Shaping a minibinder against an SCP2 domain

The target is an SCP2 domain-containing protein from Actinomycetota, and the sequence used here may be just one domain of it.

Target sequence: MPEDSIVIEEYLNSYLPQLIEKRLAEKTVPDMEGTSFGMQLCVEGDKSLVYGITIEDARRITVTPGGIDNPIFTMRISEDAIKPLVDFVSSFISRKQYDAVTGTKGRLDLKIGMPGDWTLPVTMVFNGAEAPQMSLSGPSADLMKIVTGEVNAPSAFMQGKIKLDGDLTFGLSLANLFV

The site is largely helical, with contributions from strands and loops, and it mixes hydrophobic side chains with charged ones. The binder is a 64-residue protein with three helices, the first of which supplies most of the interface.

Starting binder: SEKRYKQAVAFILFPLVAKKARQLGVKDKDEILDMLREKLKEYPDVFSDDDIDEIIEEFRRALN

Predicted complex (target, then binder):
Amino acid sequence: MPEDSIVIEEYLNSYLPQLIEKRLAEKTVPDMEGTSFGMQLCVEGDKSLVYGITIEDARRITVTPGGIDNPIFTMRISEDAIKPLVDFVSSFISRKQYDAVTGTKGRLDLKIGMPGDWTLPVTMVFNGAEAPQMSLSGPSADLMKIVTGEVNAPSAFMQGKIKLDGDLTFGLSLANLFV
Amino acid sequence: SEKRYKQAVAFILFPLVAKKARQLGVKDKDEILDMLREKLKEYPDVFSDDDIDEIIEEFRRALN
Repeated sequence: MPEDSIVIEEYLNSYLPQLIEKRLAEKTVPDMEGTSFGMQLCVEGDKSLVYGITIEDARRITVTPGGIDNPIFTMRISEDAIKPLVDFVSSFISRKQYDAVTGTKGRLDLKIGMPGDWTLPVTMVFNGAEAPQMSLSGPSADLMKIVTGEVNAPSAFMQGKIKLDGDLTFGLSLANLFV
Repeated sequence: SEKRYKQAVAFILFPLVAKKARQLGVKDKDEILDMLREKLKEYPDVFSDDDIDEIIEEFRRALN
């Protein structure tokens, strides 16, 4: 049995902040004094969970059950994708990424076509803004090639390998955030 | 399902591995997949050794 709500809540409350703190200490991220990265995590599953994760100065992590006000970054994910969150969050903590996230307003919706004919949805909201909005969907294989840099996203769209709907200018502005 | 759970975890980890590969100058797809294998081993509560082998081959086929 993969997960139940008690295991997920214990992970979020007890283990996640400790693991993030350890990852950030190992990196020794410079130039982060005065930053407050407020993240909202919305976990979708048998029941919906909302947690706030606040990272101050890239060193102090606070987890807030029920969420926080005015997060700069909100992620809605399946409970199936929660385990890699530690590595994902720590990869976002740098001056460049913090400045990029705080300067971004909008919503990105991903629908990832996984092997076995199922879809993995992910929603990202920047600074509480539901607009501008872009949706990106496509087979995981094509998205992996974009992530490795073999194919760029505009070219994949023009070739029909991925589907883009909504504000393309906003969507293109996000490309440098995840590189 | 359990297979979907493992696929989701591995797919979310892949961009992180790809970013680290770019930072290290690694461009060979087989080398990137070796890095992913090592990352998946960090989640023994999710993946057995057999799970990792299956996922790596699935990702290899996807990248070809």

All structures and binding outcomes here are computed predictions, not measurements. Each design makes substitutions in the best binder so far, called the reference.

When Y5R, F14Y, K19R and F59Y are introduced into the starting binder, predicted binding improves. In helix 1, K19 only grazes the target, whereas R19 hydrogen-bonds to the backbone of target S91 and V179. R5 stays against target D80 but gives up target P2. Y14 keeps the phenylalanine's contacts with target M144, V147 and T148, and Y59, in helix 3, stays on M144. Arginine's hydrogen bonds are a plausible source of the gain, but no substitution is tested alone. All four enter the reference.

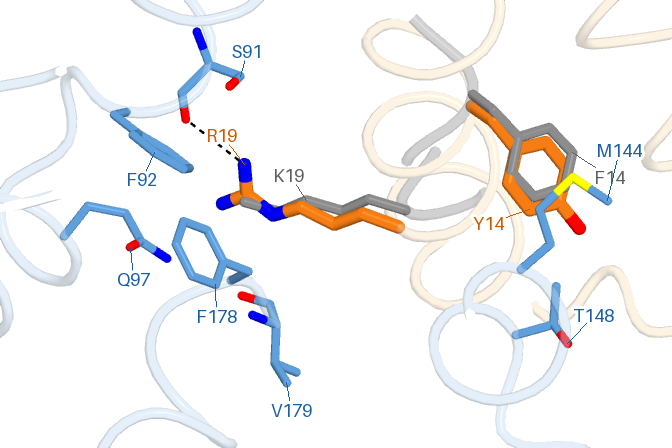
F14Y and K19R near target S91, M144, T148 and V179, with old side chains gray, new ones orange and target residues blue. In every panel, a dashed line is a polar contact in that particular model; the description keeps to bonds found in a majority of the models.

Introducing R4Q, Q7M, A8L and N64I is predicted to lower binding sharply. In the reference, binder R4 rests on target W118, Q7 hydrogen-bonds to target W118 and the P115 backbone, and A8 sits against target D80, A81 and L120. The binder's terminal N64 hardly participates. Methionine cannot replace those hydrogen bonds, and leucine may crowd alanine's space, but there is no reliable model of this complex to check against.

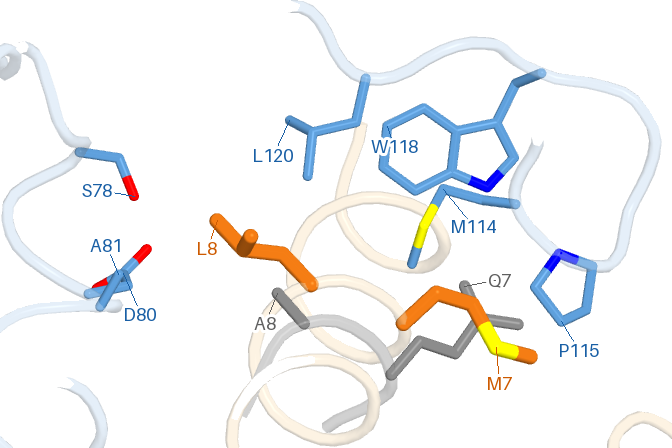
A8L and Q7M with target D80, A81, P115, W118 and L120.

R4N, F11L, E42Q and A62V together: a much worse predicted binder. Binder F11, in helix 1, lies on a mostly hydrophobic patch of target I112, M114, S140, L143 and M144, and the smaller leucine no longer reaches L143. N4 hydrogen-bonds to target W118, Q42 removes a negative charge near target D87, and V62 stays on target A141. Elsewhere, binder Y14 and R19 lose contacts. Poorer filling of the patch may contribute, though the four effects cannot be separated.

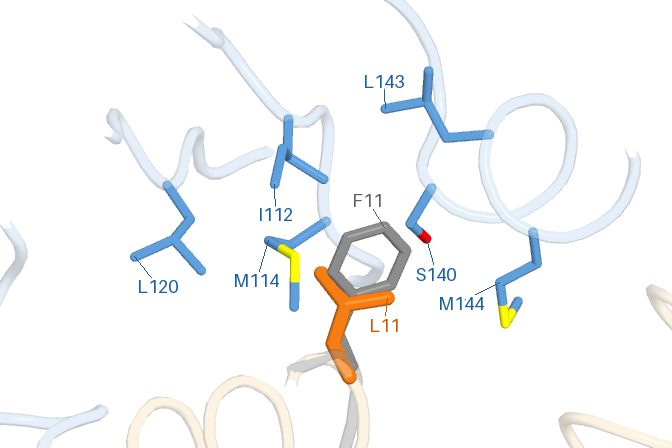
F11L with target I112, M114, S140, L143 and M144.

Relative to the reference, A8G and E58G make the modelled interaction far weaker. G8 loses alanine's close fit against target D80, A81 and L120, and G58, in helix 3, lets go of target P115. Glycine also tends to destabilize helices, which may add to the cost.

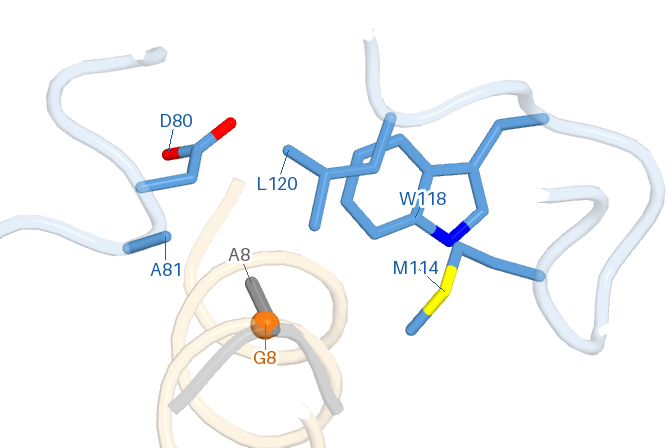
A8G with target D80, A81 and L120.

Predicted binding with L13F, Y14F, E42V and L63F worsens greatly. In the reference, binder L13 touches target P84, binder Y14 and L63 both meet target M144, and binder E42 lies near target D87. The larger rings at 13 and 63 might fit poorly, but this design cannot be placed on the target with confidence, so the cause stays open.

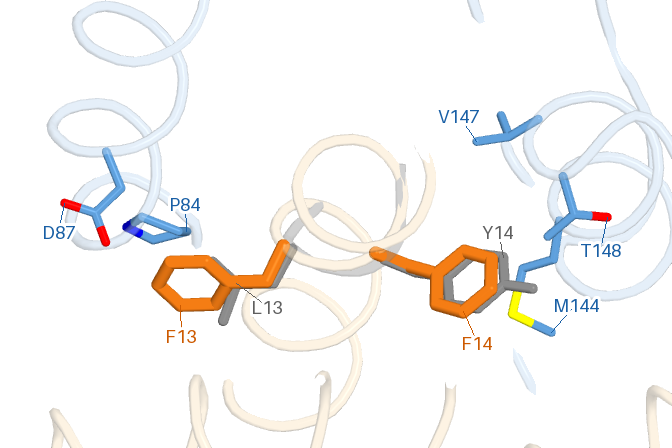
Y14F and L13F with target P84, D87, M144, V147 and T148.

With L13Q, L16A, D45Q and E58D, the binder's expected grip is far looser than before. Again, no dependable bound structure emerges. The substitutions put a polar group where leucine met target P84, shorten the side chain lying on target D87 and F88, and remove the loop charge paired with target K83. They also shorten the acid beside target P115. Several losses may be adding up, and the reference stands.

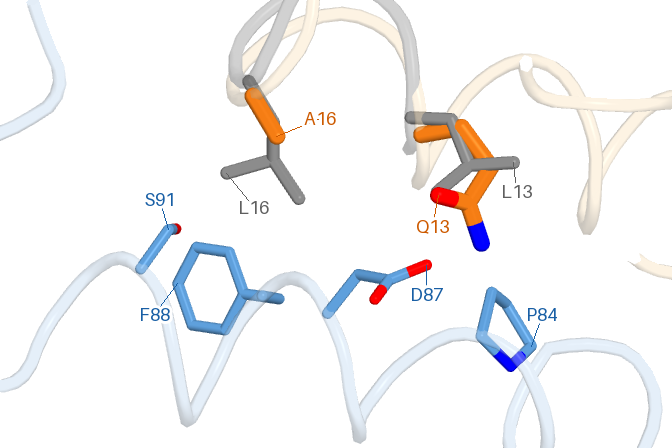
L16A and L13Q with target P84, D87, F88 and S91.

When P15L is introduced into the reference, computed binding improves. Both residues touch target V147, but proline lacks the backbone NH that a helix uses for hydrogen bonding, so leucine may let helix 1 settle better. Its neighbours do adjust: binder V9 reaches target K83, binder A18 reaches V147, and binder Y14 trades contact with target T148 for a hydrogen bond to the target's M144 backbone. P15L is carried forward.

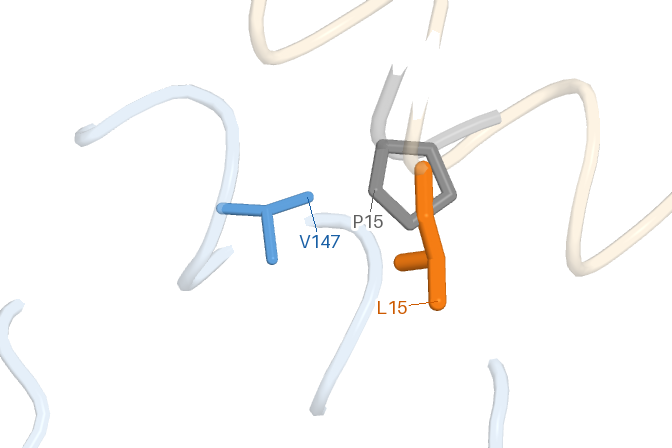
P15L with target V147.

Introducing V9I is expected to leave binding about the same. In helix 1, isoleucine lies against target K83 and P84 just as valine does, and its extra carbon finds no new partner. The reference keeps valine.

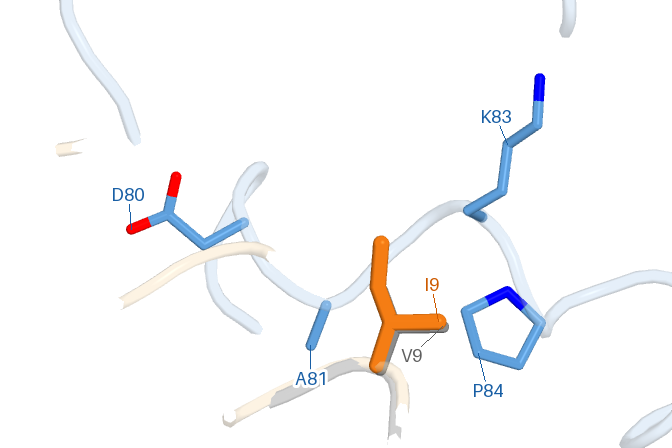
V9I with target D80, A81, K83 and P84.

Y59H: a worse binder, by prediction. Either ring touches target M144 from helix 3, while binder Y14 shifts from target V147 to T148. The smaller, more polar histidine may be a poorer partner for methionine, although the contacts alone do not settle it.

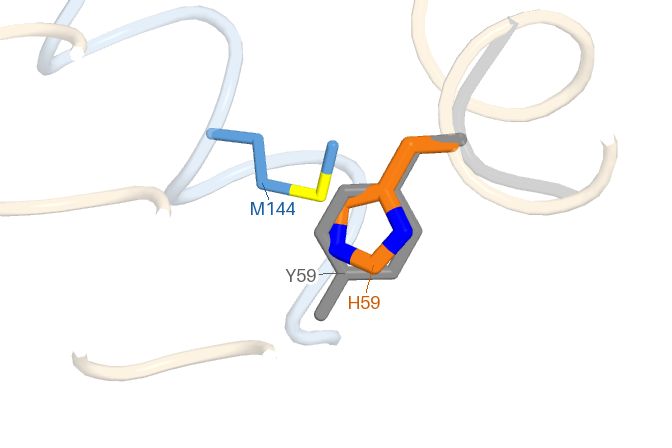
Y59H with target M144.

Relative to the reference, K29W makes the predicted interaction weaker. Binder K29, in helix 2, forms a salt bridge with target E150. Tryptophan lies against target T148 and E150 and even hydrogen-bonds to the latter, but apparently this does not make up for the lost charge pair.

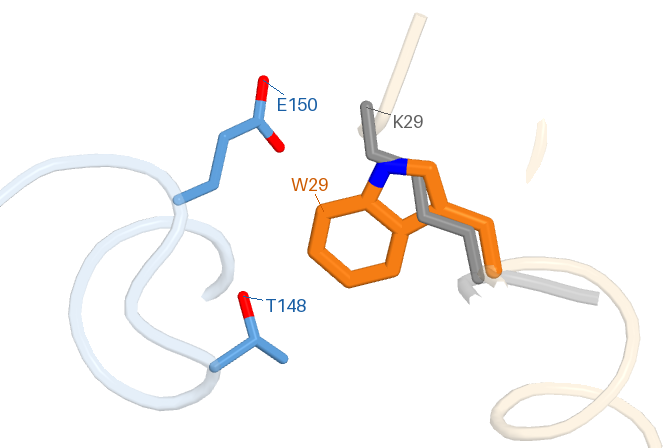
K29W with target T148 and E150.

Modelled binding with L13V and N64Q holds. Valine preserves the hydrophobic contact with target P84, and the binder's last residue only brushes target K145 in either form. Neither substitution is kept.

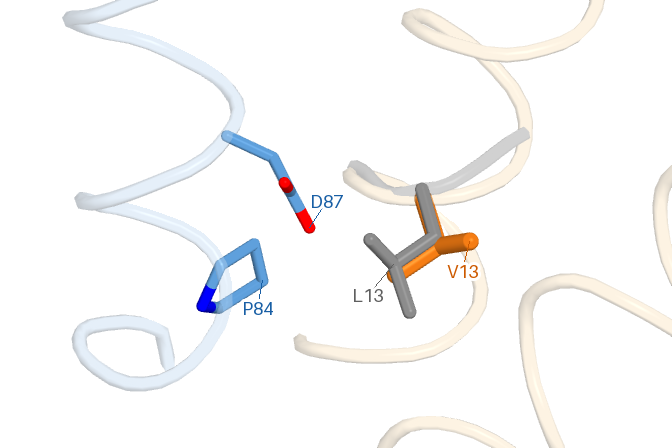
L13V with target P84 and D87.

The V9I and Y14F design's predicted grip is tighter than before. I9 keeps the contacts with target K83 and P84. F14 gives up the hydrogen bond to the target's M144 backbone but touches T148 as well as M144 and V147. Since V9I alone changes little, the gain probably comes from Y14F or from the pairing. A plain ring may sit better on this largely nonpolar surface. This design becomes the reference.

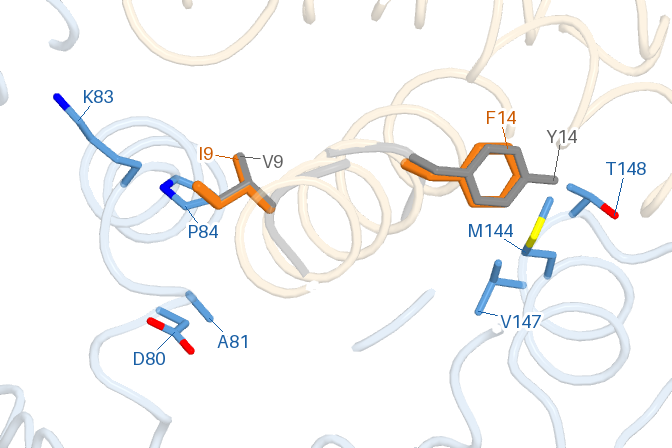
Y14F and V9I with target K83, P84, M144, V147 and T148.

When F14A is introduced, predicted binding weakens. Alanine still touches target M144 but cannot reach V147 or T148, and binder F11 loses its own contact with M144. The ring's breadth seems to matter here.

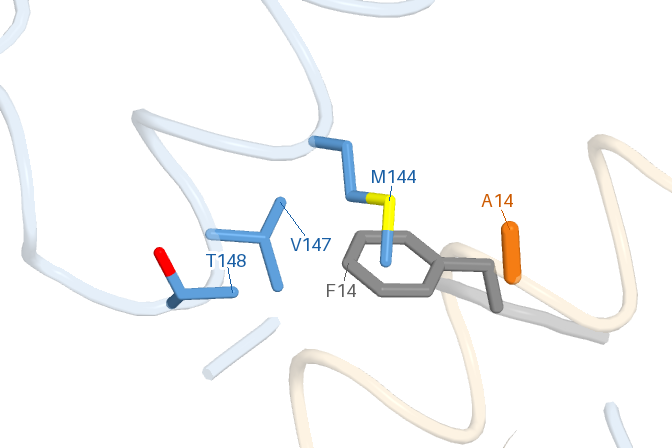
F14A with target M144, V147 and T148.

Introducing R4A, A18F, Y43F and E58L is expected to lower binding steeply. In the loop after helix 2, F43 loses tyrosine's hydrogen bond to target D87 and its contact with target P84. F18 spreads over target V147 and T148 while binder F14 loses V147, suggesting that the rings compete. A4 still meets target W118, and position 58 remains marginal. No single substitution can be assigned the loss.

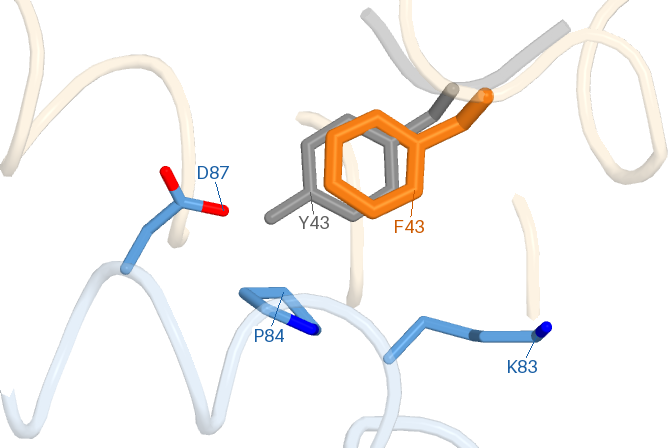
Y43F with target K83, P84 and D87.

E58D: essentially no change in predicted binding. Binder E58 only skims target P115 in this reference, and the shorter aspartate makes no lasting contact, so there seems little to lose. The reference is unchanged.

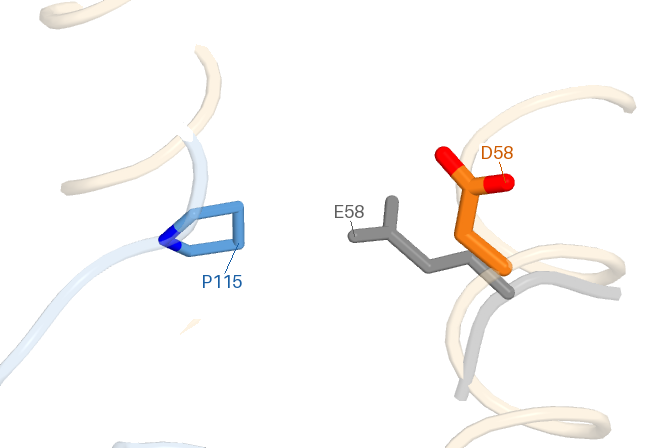
E58D with target P115.

The best design overall carries Y5R, V9I, P15L, K19R and F59Y, with position 14 back at its original phenylalanine. It is predicted to bind far better than the start, and its interface is modelled with confidence.

Final binder: SEKRRKQAIAFILFLLVARKARQLGVKDKDEILDMLREKLKEYPDVFSDDDIDEIIEEYRRALN

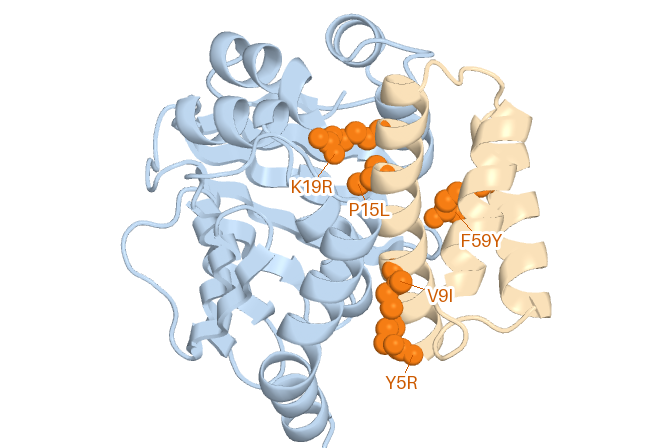
The final complex, with the target pale blue, the binder pale orange and side chains that differ from the start as orange spheres.

The predictions favor a binder whose first helix presents a broad hydrophobic face. That means phenylalanine at 11 for the patch around target I112, M114 and L143, and another at 14 across target M144, V147 and T148. Aliphatic residues at 9, 12 and 13 cover target P84, with some latitude in size at 9 and 13, and leucine at 16 meets target F88. Leucine is preferred to proline at 15. Alanine remains the best choice seen at 8 and 18, though alternatives appear only alongside other substitutions. In helix 3, tyrosine at 59 suits target M144 better than histidine does.

Around that face, the favored design supplies polar partners: binder Q7 for target W118, R19 for target S91 and Q97, K29 for target E150, K39 and Y43 for target D87, and D45 for target K83. The predictions argue against removing the ring at 14 or trading the charge at 29 for bulk. More tentatively, they also disfavor glycine in the helices, smaller residues at 11 and 16, and extra rings beside positions that are already well packed.